The target is the decarboxylase NovR from Pandoraea fibrosis. The site considered here is a β-strand and the helices and loops around it.

Target sequence: MFIHAAVHRVAGHRVVLHTHMPYASAFTLTQAGAIDPLLSQNALRFHERITVDRTFNGLALDFGEGERIARAMGNHDVAFLGNHGIIVAGKSLAYAYDDLYFLERAAQQEVLARATGLPLRPIHDLSLARRTATQIRGEREQSDLFFASLRRMLPERQHRTQ

Starting design, an 83-residue minibinder: GIRIRPNKKRNAVLIIIEDEDFELSIFIFFENEPYSKIIDYLKDIFEFIFPDDEDVEIYKDEDGNLVVIYEDDGETETVIFKN

Computed backbone of the complex, before any changes:
């Protein structure tokens, strides 16, 4: 409700996804509060676009809490909600779902890496990281326009419904 | 199950998908767009979400309303997005 209105105004997002997907949500239980976007290429797309909201206000996301989170997100695309779950916002369902998918894969990758108990080796060249993150997001924007014109879901529907 | 909650005052739709091991809330917001465009967009979204679900029926009626008929906990539910 209020989350969506505020996010829509700032970032132009029309779709907000909220979920408790296990790997990404696990990081809301840690002091860091989120994944490390500098650990992998899957995570790198989220570099400088993650909000960590450490406020825990119970089990349900209501309108007042939604507005507070939207303010905390600003123009970011992902919010990790402390001890709760994940919000992903996008200008279309395809955008938001794509981010949701890769966020969980990046989180799973980080969980596995940390489970080794070995020191991690994040990307240290921050200018390269920023350029690569920008490239990944730019390619997604072009693909969204392409997919809208092709309706890529239609082949799966035709396959099932004739 | 599935719950579809239109919110006319906020020009938005909430879709909740919950199964045993899966939960997803989808909020869709519309700006000051023509109503026919909103209806067509919603139809595309619902067909994307439920591409192979024989228990979900999606169509436009004679008045241009979007009608969505689906099953929730064994009960048939109807949601109408009025033109």
């Amino acid at each position: 409700m209020f989350i969506h209105a505020a996010v829509h105004r700032v970032a132009g997002h029309r779709v907000v996804l909220h979920t408790h997907m296990p790997y990404a949500s696990a990081f809301t239980l840690t002091q860091a509060g989120a994944i490390d976007p500098l650990l992998s290429q899957n995570a790198l797309r989220f570099h400088e676009r993650i909000t960590v909201d450490r406020t825990f206000n119970g089990l349900a996301l209501d309108f007042g809490e939604g507005e507070r989170i939207a303010r905390a997100m600003g123009n970011h695309d992902v919010a990790f909600l402390g001890n709760h779950g994940i919000i992903v916002a996008g200008k279309s369902l395809a955008y938001a779902y794509d981010d949701l998918y890769f966020l969980e894969r990046a989180a799973q990758q980080e969980v596995l890496a940390r489970a080794t108990g070995l020191p991690l080796r994040p990307i240290h060249d921050l200018s390269l990281a920023r350029r690569t993150a920008t490239q990944i997001r730019g390619e997604r924007e072009q693909s969204d326009l392409f997919f809208a014109s092709l309706r890529r879901m239609l082949p799966e529907r035709q396959h099932r419904t004739q | 199950g599935i719950r579809i909650r239109p919110n006319k005052k906020r020009n938005a739709v909430l879709i909740i998908i919950e199964d045993e091991d899966f939960e997803l809330s989808i909020f869709i917001f519309f700006e000051n767009e023509p109503y026919s465009k909103i209806i067509d967009y919603l139809k595309d979204i619902f067909e994307f979400i439920f591409p192979d679900d024989e228990d979900v029926e999606i169509y436009k009626d004679e008045d241009g309303n979007l009608v969505v008929i689906y099953e929730d906990d064994g009960e048939t539910e109807t949601v109408i997005f009025k033109n």

At the start, the binder's third strand pairs with target residues R14 to T19 through backbone hydrogen bonds, and its helix rests against target L93. Each trial alters the parent sequence, meaning the best design so far. All structures and outcomes are computed predictions rather than measurements, and real binding may differ.

Trial 1. What does I26V+F27H+E31A do to the complex?

Prediction: It is strongly disfavored by the calculation, and the starting design stays. In the parent's third strand, I26 contacts target L17 and F27 contacts target H4 and V16, while loop residue E31 only grazes target H8. The variant cannot be placed reliably. Smaller or more polar side chains may cover the target strand less well.

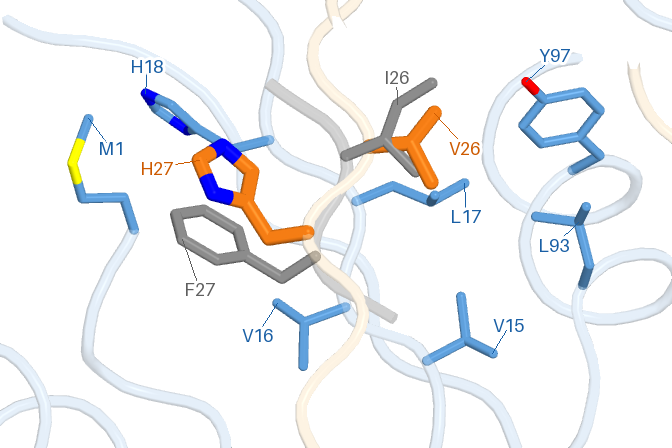
F27H and I26V near target V16, L17 and L93, with old side chains gray, new ones orange and target residues blue. Only one of the repeated predictions is pictured each time, with dashes for its possible hydrogen bonds; the text goes by what most predictions agree on, which may be fewer bonds.

Trial 2. How does E33R+I45V+F48I fare?

Prediction: The modelled interface improves, and this becomes the parent sequence. Binder loop position 33 trades a salt bridge with target R14 for packing against target H13. In the binder's helix, V45 still meets target L93, while position 48 moves from L93 to target L150. The binder shifts, bringing its F29 against target F63 and letting its Y41 hydrogen-bond to the L93 backbone. Smaller helix side chains may permit this fit, though no replacement is tested alone.

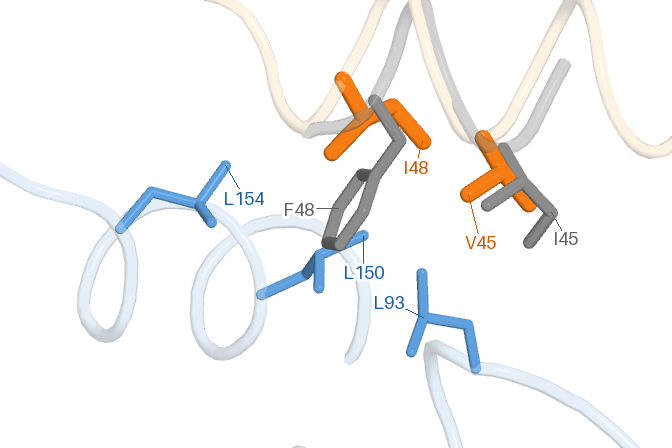
F48I and I45V beside target L93, L150 and L154, with the old binder laid onto the new pose.

Trial 3. What follows from I26W+I48W?

Prediction: The pair is predicted to destabilize the complex severely and is dropped. Binder I26 had contacted target L17 and L93, and binder I48 target L150. No dependable pose emerges, plausibly because tryptophan is too bulky to fit among these leucines.

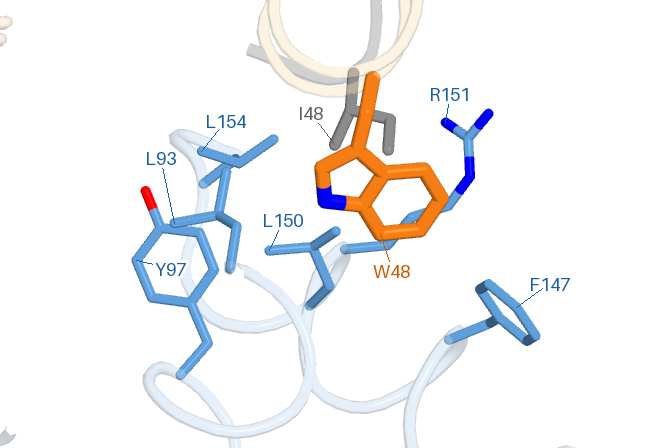
I48W laid onto the earlier pose, near target L93, Y97 and L150.

Trial 4. Where does E23Q+D53Q rank?

Prediction: It ranks lower, so the parent stands. Binder strand position 23 keeps its backbone hydrogen bond to target T19 but loses its bond to target H20, a possible cause of the decline. Binder loop position 53 has no lasting contact either way. Elsewhere, binder I26 gains target Y97 and binder F27 loses target F63.

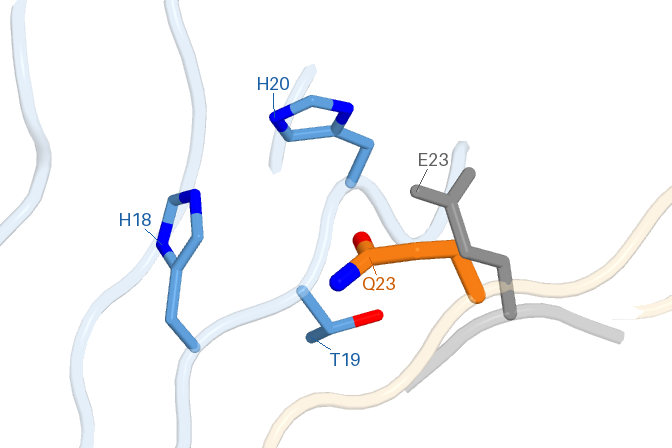
E23Q beside target H18, T19 and H20.

Trial 5. How does the interface respond to E31Y+V45F?

Prediction: The modelled interface deteriorates, and neither replacement is kept. Where binder E31 only skimmed the target, Y31 forms a backbone hydrogen bond with target G12 and lies along G12 to R14. Binder F45 retains target L93, but binder I26 and Y41 lose their contacts with it, and binder I48 leaves target L150. The larger ring may displace its neighbors, outweighing the loop's gains.

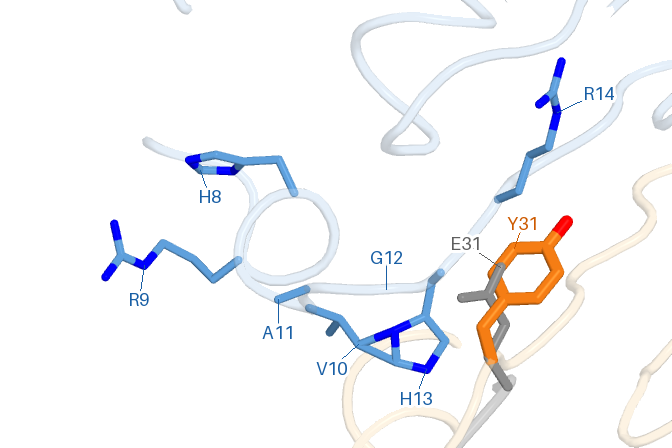
E31Y alongside target residues H8 to R14.

Trial 6. What is the effect of N7T+K9A+L24I?

Prediction: The variant ranks far lower and is discarded. Binder N7, in the first strand, had touched target F63, whereas T7 has no steady partner. Binder position 24 switches from target Y97 to L17 and T19, and loop position 9 stays uninvolved. As the pose shifts, binder R10 also leaves F63 and the helix loses contacts, suggesting a poorer fit on both sides of the paired strand.

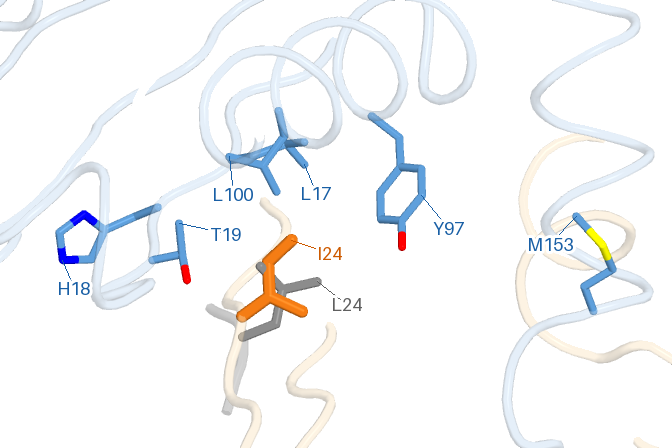
L24I near target L17, T19 and Y97.

Trial 7. What happens with I28V+Y41F?

Prediction: The calculation strongly disfavors it, leaving the parent in place. Shortening binder strand residue 28 nearly removes its contact with target V15. Binder helix residue 41, now without a hydroxyl, loses both target H13 and its bond to the target L93 backbone. The binder moves, putting its R10 and R33 near target R9 and R14, respectively. Lost packing and repulsion between arginines may both contribute.

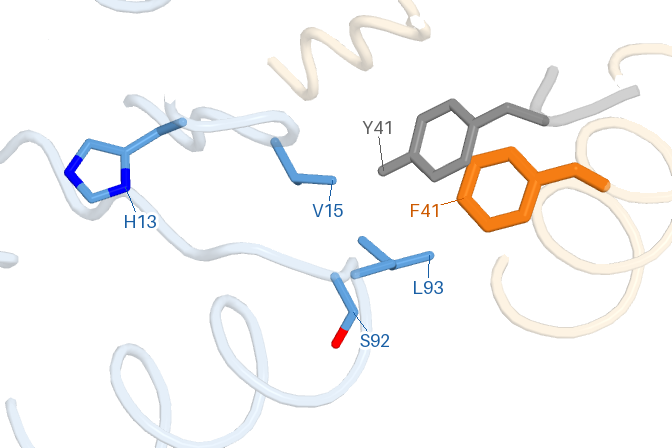
Y41F with target H13, V15, S92 and L93.

Trial 8. How does I49L+D53E compare with the parent sequence?

Prediction: The ranking is essentially unchanged, and the parent is retained. Binder helix residue I49 had only brushed target L154, while L49 settles against target L93 and L150. Binder position 53 remains unengaged. Binder Y41 loses its bond to the L93 backbone, perhaps offsetting the added hydrophobic contact.

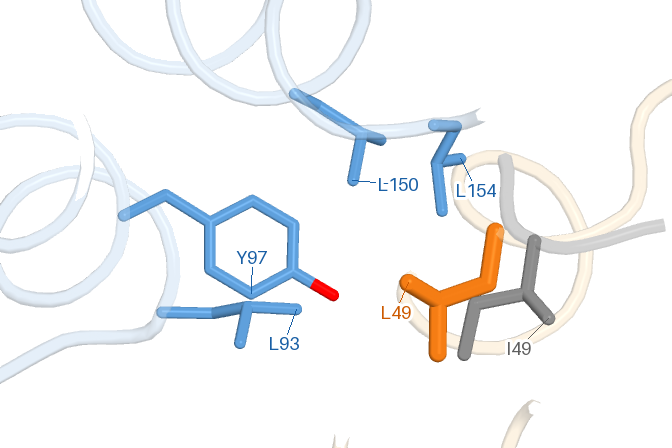
I49L among target L93, Y97, L150 and L154.

Trial 9. What comes of S25E+I28L?

Prediction: These strand replacements are predicted to stabilize the complex and are carried forward. Binder E25 preserves the backbone pairing with target H18 and, being longer than serine, also lies against it. Binder L28 keeps target V15 and adds H13. In the shifted pose, binder F30 contacts target H13 too, and binder Y41 moves its hydrogen bond there. Fuller coverage of these histidines may explain the gain.

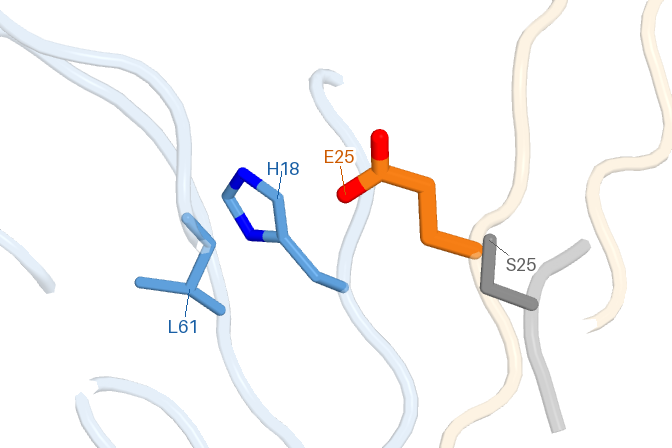
S25E beside target H18 and L61.

Trial 10. How is N7Y+L24H judged?

Prediction: It ranks much lower and is set aside. In the parent, N7 touches target F63, and L24 sits loosely near target L17, H18, T19 and L100. The variant has no trustworthy pose, so the cause is uncertain. A large ring at 7 or a polar one at 24 could disturb the fit.

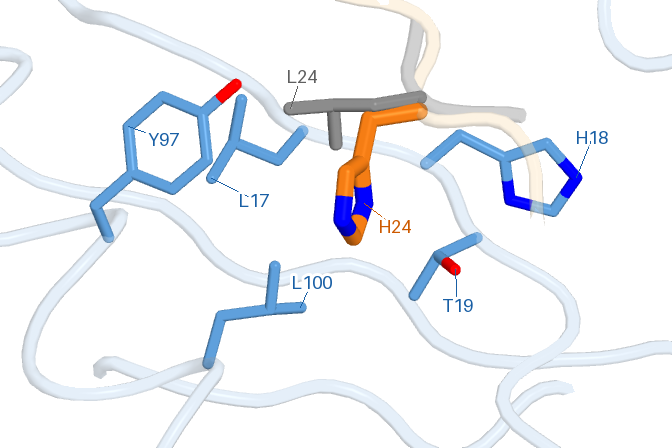
L24H near target L17, T19, Y97 and L100.

Trial 11. What results from L14H+L28P+I49L?

Prediction: A large destabilization is expected, so the parent continues. Binder L14 had contacted target F63, binder L28 target H13 and V15, and binder I49 target L93. Now no reliable arrangement is found. Since I49L was tolerated in trial 8, suspicion falls on the others: proline lacks the backbone NH used in strand pairing, and histidine makes a hydrophobic contact more polar.

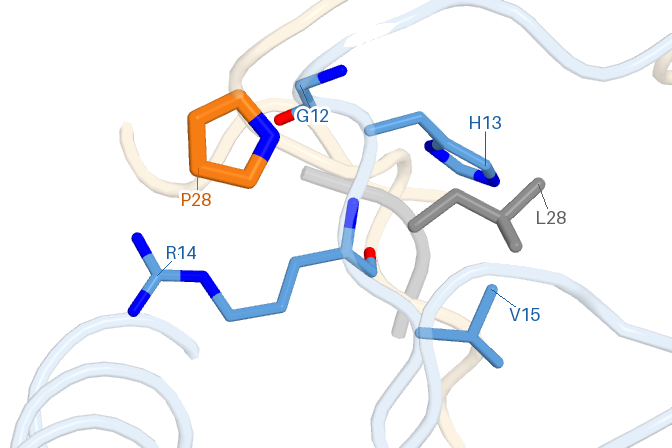
L28P laid onto the earlier pose, beside target G12 to V15.

Trial 12. What does E23N+I38D change?

Prediction: It is favored by the calculation and becomes the parent sequence. Binder N23 keeps the backbone bond to target T19, and now rests against target H20 and hydrogen-bonds to its backbone. In a binder loop, D38 hydrogen-bonds to target H13, where isoleucine had no steady contact. Binder E31 gains backbone pairing with target G12, although binder F29 leaves target F63 and binder Y41 loses its H13 bond. Short polar side chains seem to suit both ends of the target strand.

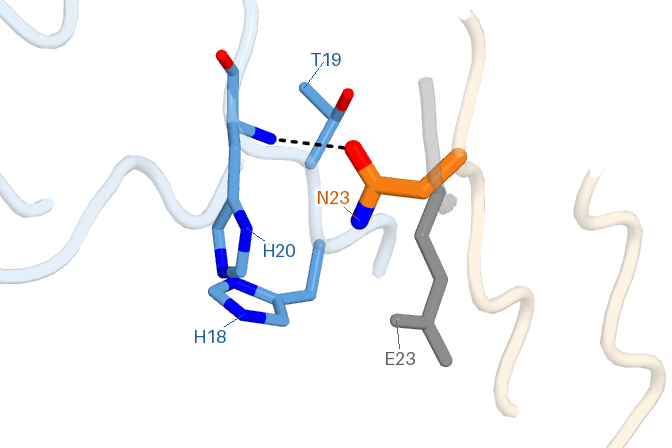
E23N near target H18, T19 and H20, with the old binder laid onto the new pose.

Trial 13. Where does N7M+L24W+V45A land?

Prediction: It ranks far below the parent and is not adopted. Binder N7 had met target F63 and binder L24 target Y97, with binder V45 just reaching target L93. The variant's placement is too uncertain to read contacts from. Crowding by tryptophan is one possible cause.

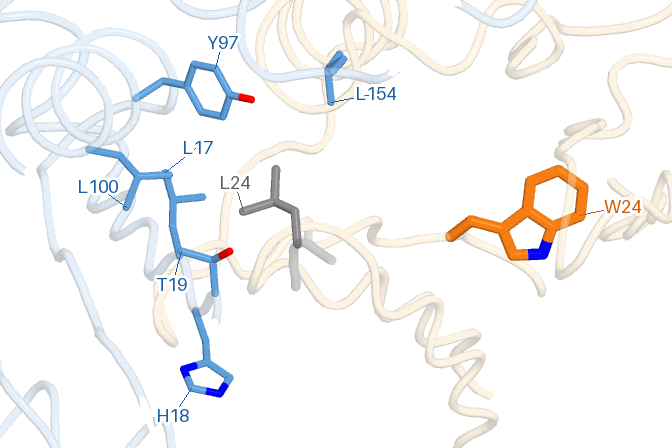
L24W laid onto the earlier pose, near target L17, Y97 and L100.

Trial 14. How does L14F+N32S affect the fit?

Prediction: The modelled interface deteriorates sharply, and the parent stays. Position 14, in the binder's second strand, leaves target F63 for M1 and H4. Binder loop residue N32 had bonded to the target V10 backbone and touched A11 and G12, but the shorter serine holds none of these. The binder shifts, and its R10 gives up target F63 and a salt bridge with target E67, ending near the like-charged target R9.

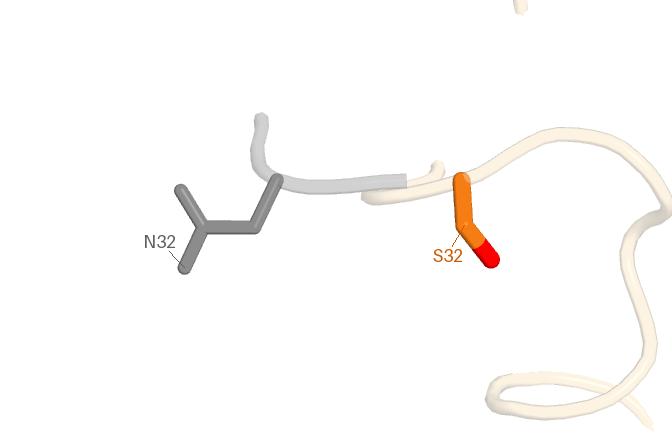
N32S, with the old binder laid onto the new pose and no target residue close enough to draw.

Trial 15. What is expected of D19S+E25L+I49M?

Prediction: This set is heavily disfavored and is not kept. Binder position 19, in the second strand, loses target P155. Binder L25 keeps target H18 and adds L61, binder M49 retains target L93, and binder I48 exchanges target L150 for V7. These modest contact changes do not readily explain so large a drop.

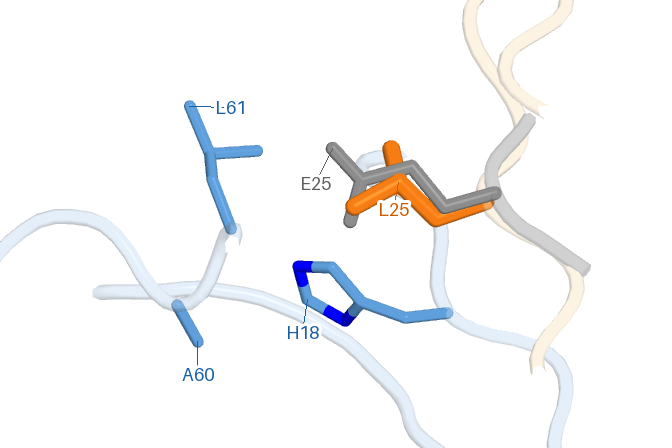
E25L beside target H18, A60 and L61.

Trial 16. How does the complex respond to A12V+F29Y?

Prediction: The pair is predicted to destabilize it, and the parent is retained. Binder A12, in the second strand, had touched target F63, but V12 does not. Binder Y29 keeps its pairing with target R14 while trading target V16 and E67 for H8 and a hydrogen bond to H4. The pose shifts, binder N7 and R10 leave F63, and the salt bridge to E67 breaks, which probably costs more than the new bond returns.

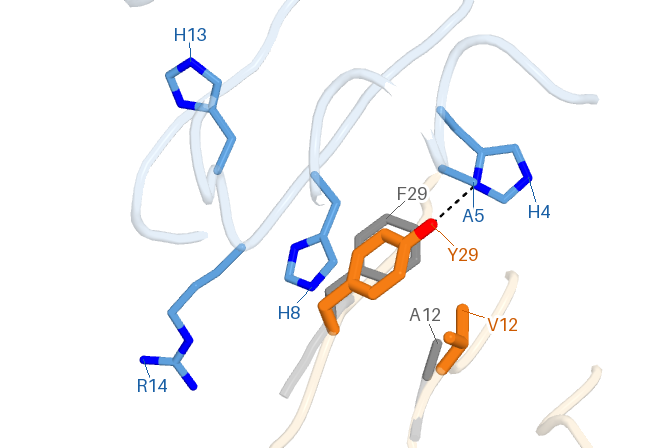
F29Y and A12V with target H4, H8 and R14, the old binder laid onto the new pose.

The best design overall comes from trial 12. It carries E23N+S25E+I28L+E33R+I38D+I45V+F48I, ranks far higher than the start and has a confidently predicted interface.

Final sequence: GIRIRPNKKRNAVLIIIEDEDFNLEIFLFFENRPYSKDIDYLKDVFEIIFPDDEDVEIYKDEDGNLVVIYEDDGETETVIFKN

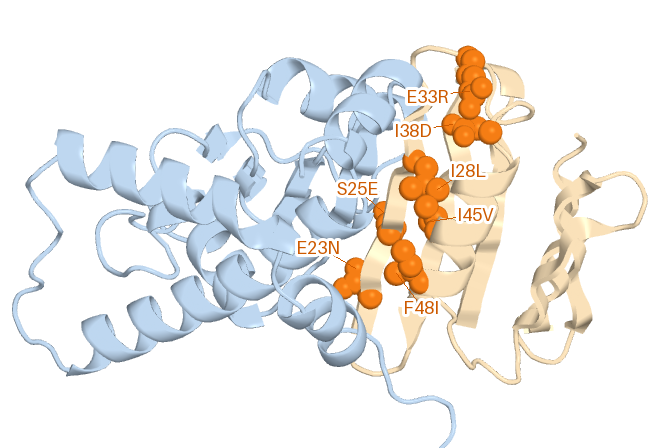
The final complex, with the target pale blue, the binder pale orange and side chains that differ from the start as orange spheres.

Against this target, the predictions favor a binder strand whose backbone, at positions 23, 25, 27, 29 and the adjoining 31, bonds along target T19 to G12. Hydrophobic binder residues L24, I26, F27 and L28 cover target Y97, L17, V16 and V15, respectively. On one flank, binder N7, R10, A12 and L14 gather around target F63, with R10 also pairing with target E67. On the other, medium aliphatic side chains at binder 45, 48 and 49 suit the patch around target L93 and L150. Polar binder residues N23, E25 and D38 engage the target's histidines, and binder N32 holds the target V10 backbone.

The calculation disfavors variants with bulky rings at binder 14, 24, 26, 45 or 48, proline in the paired strand, or poses that abandon target F63 or bring arginines together. Because the replacements came in groups, each single-position preference remains an inference.